User: The target is an acetyltransferase: MIKWLRRKILGIPHNDFHPTAWIHGDPVIGKGVYIGGYSIVNAKGVEVRIGDHCDIASFVSINSADSHKRCIGLSKDIDRKPIVLEKNVFVGSHVVIKGGAHIGEHSVVASGCVVDGVRIPPYSLIFGNPMQVREGYYKEKVRGQ

The starting antibody Fv is: VH: QVQLQQSGAELVKPGASVKLSCKASGYITDFSIYYWVKQRPGQGLEWIGEILTFDDVTNFNEKFKSKATLTVDKSSSTAYMQLSSLTSEDSAVYYCTRWNNLPYWGQGTLVTVSA VL: DIQMTQSPASLSVSVGETVTITCRASENVYRNLAWYQQKQGKSPQLLVYAASYLGDGVPSRFSGSGSGTQYSLKINSLQSEDFGSYYCQHLHKTTITFGGGTKLEIK

Predicted complex (target, then binder):
């Protein structure tokens, strides 16, 4: 009851995650997923998929939309590109995930990273802005998942 | 801005071990990759291996996998490299590097292995 | 492991000339490539990261370019302080490899 009232006062749609997490649209979210406070998942008008056992920390933006061209008059449309996080992806606090990103399983996105809209192989370490990727970083360290 | 201070020069005998240190100061975050580089006199740069402070995962150049051991003391912001079973081929300057967005290099530590 | 082949091994050039150093990776490194300058007796200093971004305080006469397996460092209007050794480095996978180096001598 108290959680429901807090969401109502803040205008946050109902969801099963942290009381301040905002889910827009209908993303496909796997089992065992954690989404922390003040994080947003924007799946309006395009598929956003979050695989099983992903951990999404606080203040994360998973945003399929880019409206800058419409805003400044270069286009009449909003660009919307799908986002996929495969299973067991960790996303640190203050990460921005751009539309078009496909993050392979068992990867780590370090806090503060801006993730480009490209395909990233499994077991990667992803960090920084501009984004840097160390492919296979965790491959031989992961125990039979 | 980060500054790296490496330990002083070492003169050691063949077969011994040495432990080099690399202390970071300035604005320090909990995410960094410390990696170590070997340079023999008149030679190029050779990557030894690295340790990620976030989860203590290590990766090595296969050549150095049995030679070097990497650790980090997070409370003191100090990375360590131990070199074992020293030979004359291990005589070199060893650099530490700390990488989060951009790399910061220490001043280097000269290790001389002499009978 | 990804091997880096750097050329030339050495150059002797005059102040004011333009120099290009190349680095070839044995496989695609997806612009995860850095360039360093090392002066005699000093630590390496970052010049370029992510193939084309200049490090802090690096003069605009330096530029990096390339993609895939081929990368270049260009020095326009060479200055006397630019002598030293230059290295490329990939940061693409679990291991890191430096190029063999280029010794730049100024007459």
């Amino acid at each position: 009851m108290i959680k429901w009232l807090r969401r109502k006062i803040l205008g946050i749609p109902h969801n099963d995650f942290h009381p301040t997490a905002w889910i827009h649209g209908d993303p496909v979210i796997g089992k065992g997923v954690y989404i922390g406070g003040y994080s947003i998942v924007n799946a309006k008008g395009v598929e956003v998929r979050i695989g099983d056992h992903c951990d999404i920390a606080s203040f994360v933006s998973i945003n399929s939309a880019d409206s800058h061209k419409r805003c400044i008059g270069l286009s009449k449309d909003i660009d919307r590109k799908p986002i996929v996080l495969e299973k067991n992806v960790f996303v640190g606090s203050h990460v921005v995930i751009k539309g078009g990103a496909h993050i392979g399983e068992h990867s780590v996105v370090a806090s503060g990273c801006v993730v480009d809209g490209v395909r990233i192989p499994p077991y990667s370490l992803i960090f920084g802005n501009p984004m840097q990727v160390r492919e296979g970083y965790y491959k031989e360290k992961v125990r039979g998942q | 801005q980060v500054q790296l201070q490496q330990s002083g020069a070492e003169l050691v005998k063949p077969g011994a071990s040495v432990k080099l240190s690399c202390k970071a100061s300035g604005y320090i975050t909990d995410f960094s990759i410390y990696y170590w580089v070997k340079q023999r006199p008149g030679q190029g740069l050779e990557w030894i291996g690295e340790i990620l402070t976030f989860d203590d995962v290590t990766n090595f150049n296969e050549k150095f996998k049995s030679k070097a051991t990497l650790t980090v003391d997070k409370s003191s912001s100090t990375a360590y490299m131990q070199l074992s079973s020293l030979t004359s081929e291990d005589s070199a300057v060893y650099y530490c590097t700390r990488w989060n967005n951009l790399p910061y290099w220490g001043q280097g530590t000269l290790v001389t292995v002499s009978a | 492991d990804i091997q880096m082949t750097q050329s030339p091994a050495s150059l002797s050039v005059s102040v004011g000339e333009t120099v290009t150093i190349t680095c070839r990776a044995s496989e695609n490194v997806y612009r995860n490539l850095a360039w360093y300058q090392q002066k005699q007796g000093k630590s390496p200093q970052l010049l370029v990261y992510a193939a084309s971004y200049l490090g802090d305080g690096v003069p605009s006469r330096f530029s990096g370019s390339g993609s895939g397996t081929q990368y270049s460092l260009k020095i326009n209007s060479l200055q006397s302080e630019d002598f030293g050794s230059y290295y490329c480095q990939h940061l693409h996978k679990t291991t890191i490899t430096f190029g063999g180096g280029t010794k730049l001598e100024i007459k």

All structures and binding changes here are computed predictions, not measurements.

Numbering each chain sequentially, with H: and L: marking the antibody's heavy and light chains, L:T95 grazes target R134. Is predicted binding better or worse with L:T95N?

Reply: Worse, so the start remains the working design. The asparagine makes no lasting contact, and H:T58 loses its backbone hydrogen bond to target K141, suggesting an indirect effect.

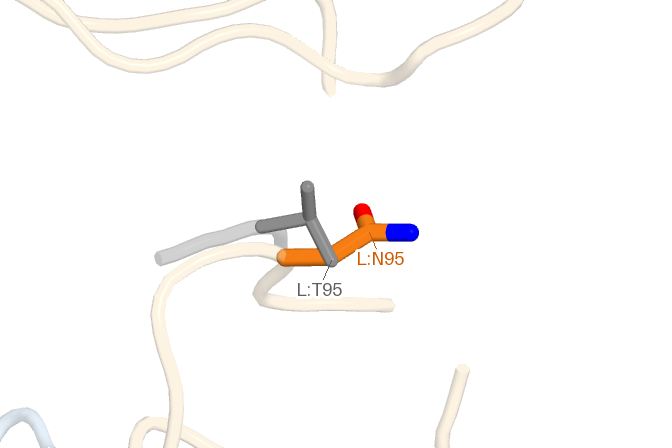
L:T95N is shown with the old side chain gray and the new orange; target residues, blue in close-ups, are too distant to appear. In every panel, a dashed line is a polar contact in that particular model; only those that persist from model to model count as bonds in the text.

User: H:I33 rests on target F127, and H:L52 on target L125 and Y137. I claim H:I33N/H:L52F is a better predicted binder. Agree?

Reply: Disagree; it fares far worse, with no reliable pose. Added polarity or bulk may disrupt this hydrophobic patch, but neither mutation is isolated.

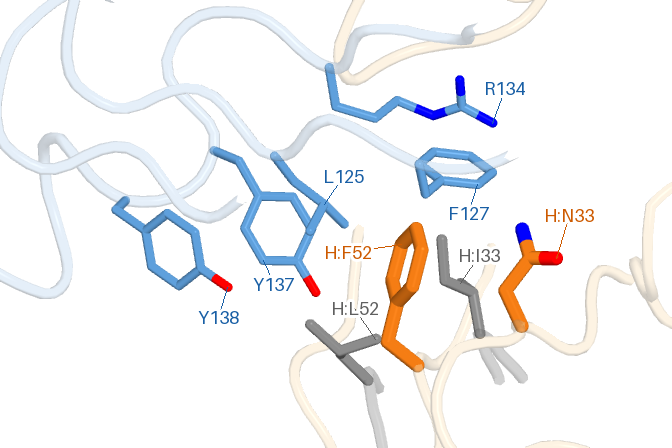
H:I33N/H:L52F is shown with target L125, F127 and Y137.

User: L:L91 brushes target V133 and R134. Does L:L91F destabilize the modelled complex?

Reply: No, it becomes more stable, making this the working design. The phenylalanine packs against target Q132 and R134, and its backbone bonds to R134, which H:W99 now also touches. The ring probably fills space that leucine leaves open.

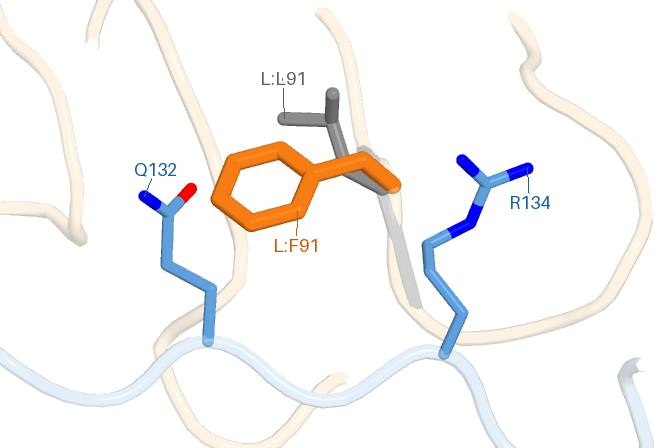
L:L91F is shown with target Q132 and R134.

User: Besides L:F91 and H:L52, take H:V57, touching target Y137, Y138 and K141, and H:N101, whose backbone bonds to target Q132. Is H:L52F/H:V57M/H:N101Y/L:F91R predicted to bind better or worse?

Reply: Far worse, without a dependable pose. Crowding, or repulsion between the new arginine and target R134, could contribute.

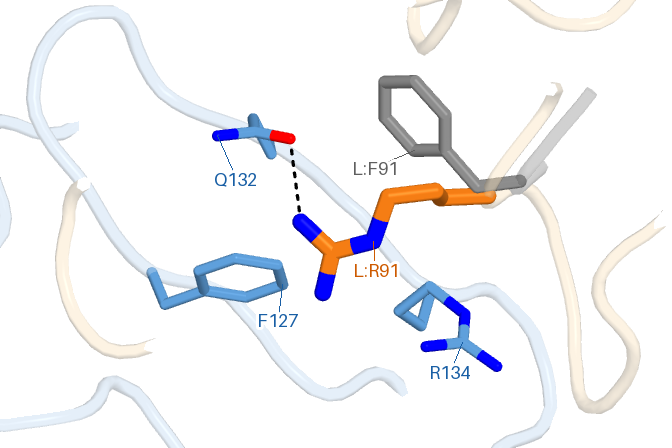
L:F91R is shown with target F127, Q132 and R134.

User: H:L52D alone replaces the leucine against target L125 and Y137. I expect better binding. Agree?

Reply: Disagree; predicted binding is far worse, and no convincing pose emerges. Burying a charge against these largely nonpolar side chains is probably costly.

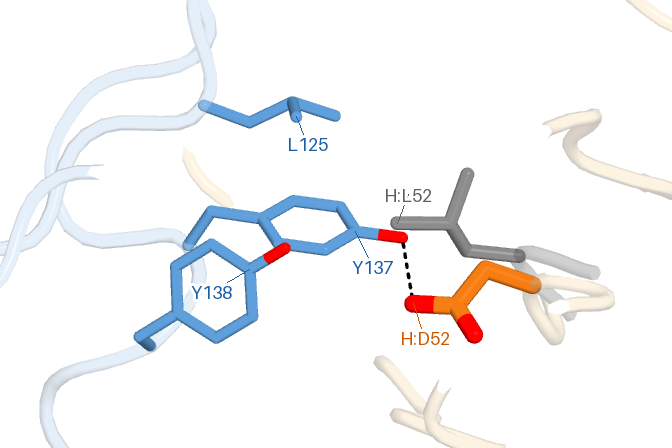
H:L52D is shown with target L125, Y137 and Y138.

User: H:N100 skims target F127, while L:F91 lies against target Q132 and R134. Does H:N100I/L:F91N weaken the predicted association?

Reply: Yes. H:I100 still only skims F127. L:N91 keeps the backbone bond and hydrogen-bonds to Q132, but that may not repay the ring's lost packing.

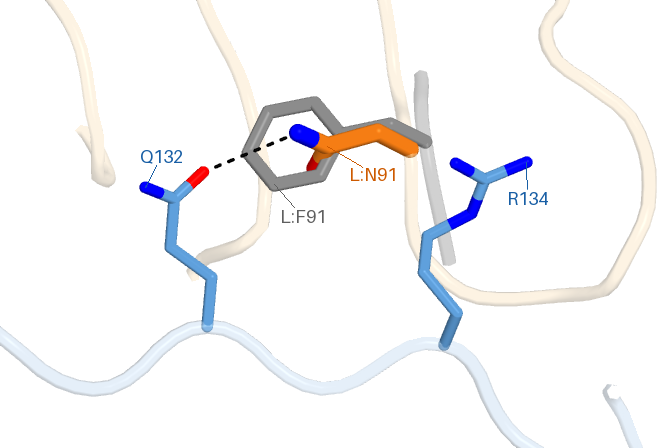
L:F91N is shown with target Q132 and R134.

User: H:W99 contacts target F127 and R134, L:H92 target E135, and L:T94 target R134 and Y137. Changing these along with L:F91, how does H:W99L/L:F91N/L:H92Y/L:T94V compare?

Reply: Predicted binding is about equal, so the working design stays. H:L99 and L:N91 lose contact with R134. However, L:Y92 reaches target V133, L:V94 adds a backbone bond to E135, and H:N59 bonds to Y137's backbone. Gains and losses may cancel.

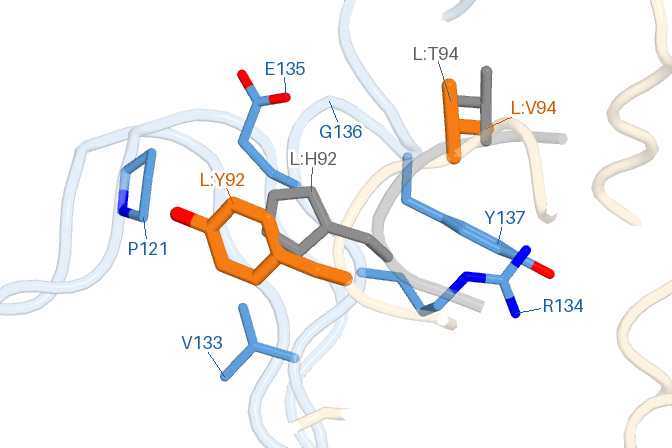
L:H92Y/L:T94V is shown with target V133, R134, E135 and Y137.

User: H:N59 hardly reaches target Y137 and K141; L:Y49 rests on target P130. My claim is that H:N59Q/L:Y49M improves predicted binding. Agree?

Reply: Agree, and it becomes the working design. H:Q59 packs against Y137 and bonds to its backbone, plausibly thanks to glutamine's extra length. L:M49 contacts target Q132, and H:N101 bonds to target N129's backbone, though H:V57 leaves target Y138. This mutant alone cannot apportion the credit.

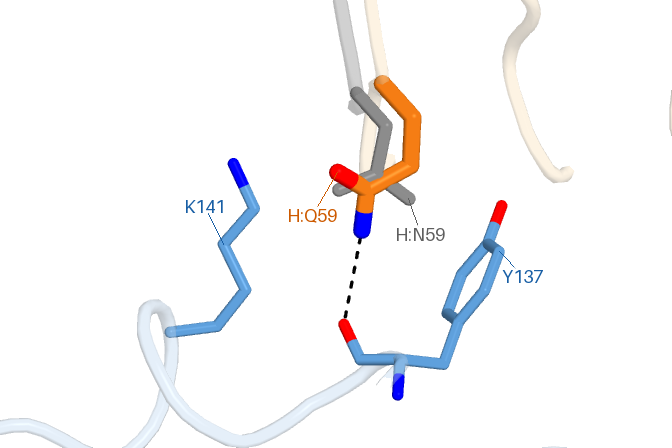
H:N59Q is shown with target Y137 and K141.

User: H:N100 grazes target F127 and G128. Does H:N100V make the association less stable?

Reply: No, computed stability is about the same, and the mutation is not kept. Valine also makes only glancing contacts, probably why little changes, although L:M49 loses target Q132.

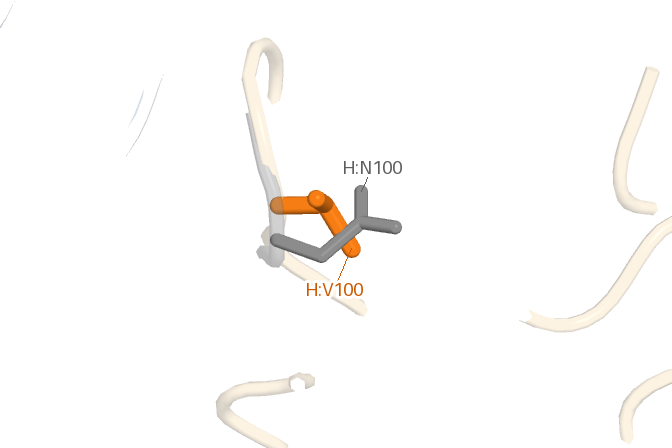
H:N100V is shown with no target residue near enough to draw.

User: H:T29 and L:Y30 lack persistent contacts, L:Y53 touches target P130, and L:H92 packs against and hydrogen-bonds to target E135. Is H:T29Y/L:Y30N/L:Y53N/L:H92L better or worse?

Reply: Better in the prediction, so all these mutations join the working design. L:L92 keeps the packing and backbone bond with E135 but loses histidine's side-chain bond. The other new residues make no steady contact. H:V57 regains target Y138, while L:M49 and L:F91 lose packing. These contacts do not explain the gain.

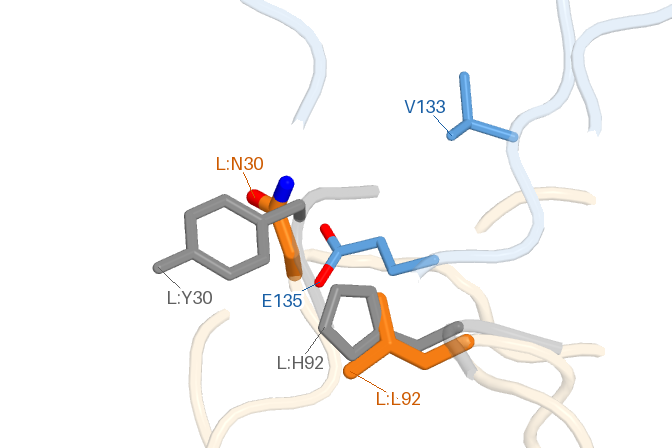
L:Y30N/L:H92L is shown with target V133 and E135.

User: H:Q59 holds target Y137 by packing and a hydrogen bond. Would you agree that the reversion H:Q59N binds better?

Reply: No, it is predicted to bind worse. Asparagine loses both interactions, and other contacts shift. This isolates the position and suggests that the amide needs glutamine's reach here.

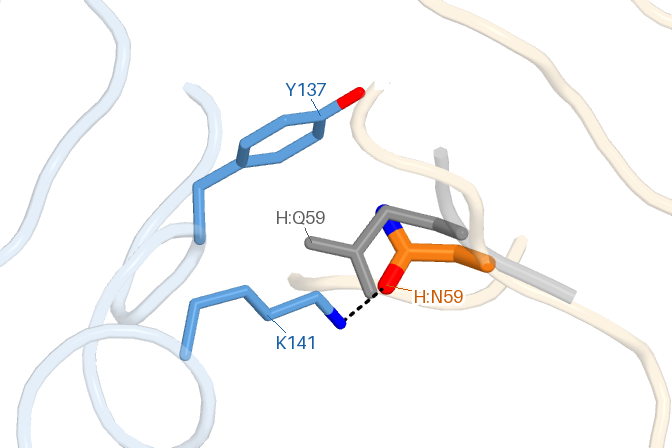
H:Q59N is shown with target Y137 and K141.

User: L:F91 now offers only its backbone bond to target R134. Does L:F91I destabilize the modelled complex?

Reply: Yes. That bond survives, so the contacts give no explanation. With leucine also trailing phenylalanine, a flat ring may fit better than a branched aliphatic side chain.

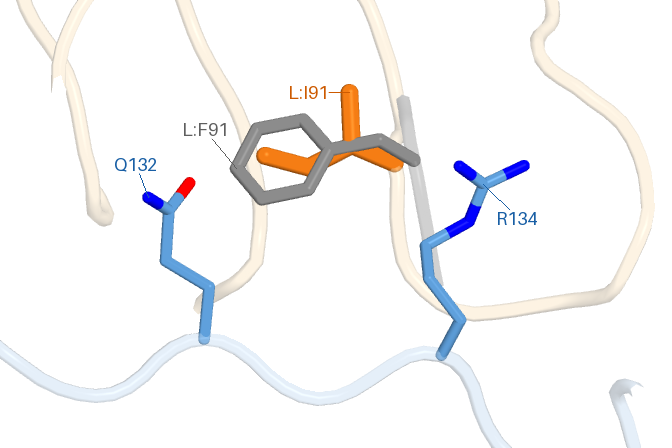
L:F91I is shown with target Q132 and R134.

User: L:L92 sits against target E135, bonded backbone to backbone. Does L:L92I help or hurt predicted binding?

Reply: Neither; it looks about equal, and leucine stays. Isoleucine preserves both interactions, so the exact branching seems unimportant.

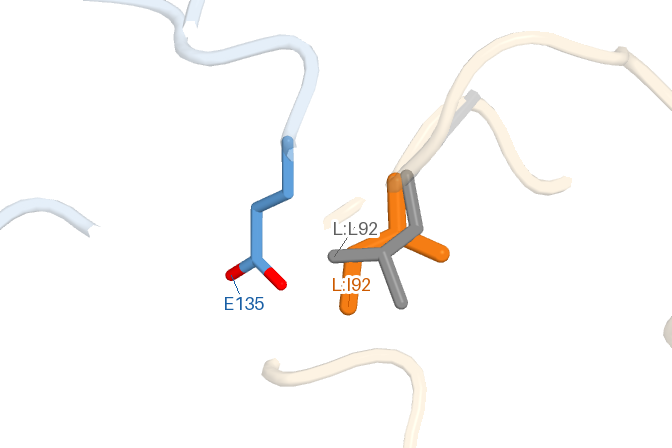
L:L92I is shown with target E135.

User: H:V57 touches target Y138 and K141, L:L92 target E135, L:T94 target R134 and Y137, and L:I96 target R134. I claim H:V57Y/L:L92F/L:T94V/L:I96L binds better. Agree?

Reply: Disagree; the prediction is worse. The new residues keep those contacts, and H:Y57 adds Y137. Yet H:D55 loses its hydrogen bond to Y138, and both H:W99 and L:F91 lose their hold on R134. The added bulk may displace neighbours, though no single mutation can be blamed.

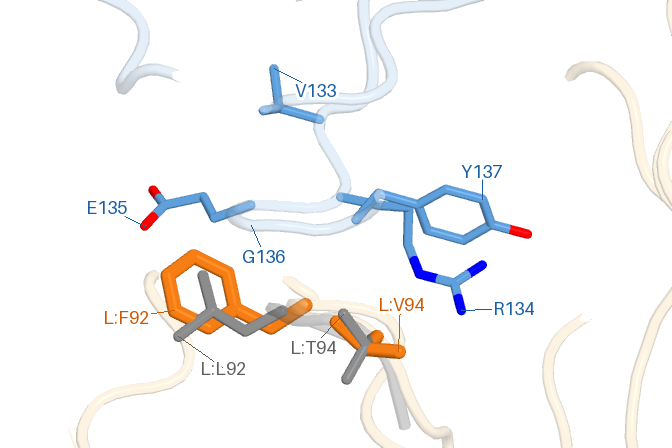
L:L92F/L:T94V is shown with target V133, R134, E135 and Y137.

User: H:I33 contacts target F127 and H:D55 bonds to target Y138, while L:L92 and L:I96 meet target E135 and R134, respectively. Does H:I33Y/H:D55N/L:L92F/L:I96W lower predicted stability?

Reply: Yes, greatly. There is no trustworthy pose to interpret, but the larger rings may overfill the interface.

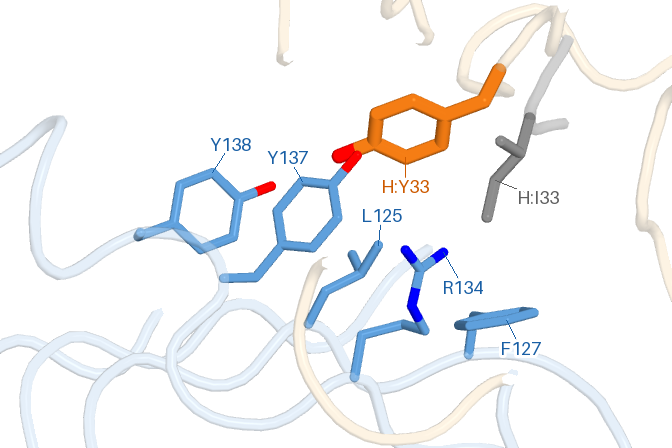
H:I33Y, laid onto the earlier design's pose, is shown with target L125, F127, R134 and Y137.

User: Which design is best overall?

Reply: The working design carrying H:T29Y/H:N59Q/L:Y30N/L:Y49M/L:Y53N/L:L91F/L:H92L has a confidently modelled interface and is predicted to bind far better than the start: VH: QVQLQQSGAELVKPGASVKLSCKASGYIYDFSIYYWVKQRPGQGLEWIGEILTFDDVTQFNEKFKSKATLTVDKSSSTAYMQLSSLTSEDSAVYYCTRWNNLPYWGQGTLVTVSA VL: DIQMTQSPASLSVSVGETVTITCRASENVNRNLAWYQQKQGKSPQLLVMAASNLGDGVPSRFSGSGSGTQYSLKINSLQSEDFGSYYCQHFLKTTITFGGGTKLEIK

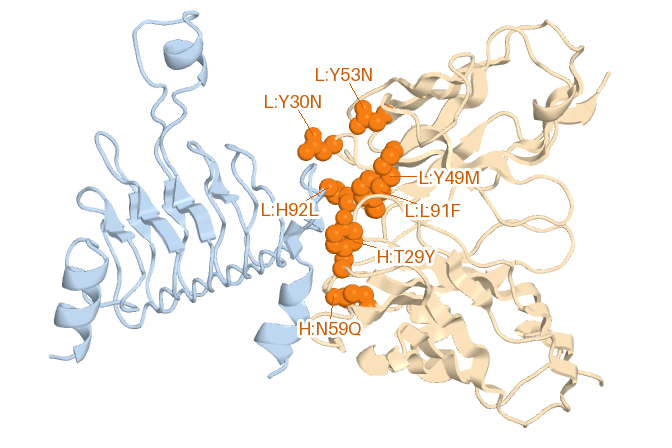
The final complex shows the target in pale blue, the binder in pale orange and the changed side chains as orange spheres.

User: What does this target want from a binder?

Reply: The predictions favor hydrophobic cover for target V108, A110, L125 and F127, supplied by aromatic H:F31, H:F54 and H:W99 and aliphatic H:I33 and H:L52. Target R134 takes a salt bridge from acidic H:E50, packing from H:W99 and L:I96, and hydrogen bonds from the backbones of L:F91, L:K93 and L:T94. Polar H:D55 and H:N101 add bonds to target Y138, N129 and Q132.

The clearest preferences are leucine over aspartate at H:52, phenylalanine at L:91, and glutamine at H:59 to reach target Y137. L:92 accepts leucine or isoleucine, and H:100 asparagine or valine.

The predictions argue against a negative charge at H:52, a shorter amide at H:59, leucine or isoleucine at L:91, and asparagine at L:95. Larger rings at H:33, H:52, H:57 and L:96 also look risky, though that evidence comes only from combined mutations.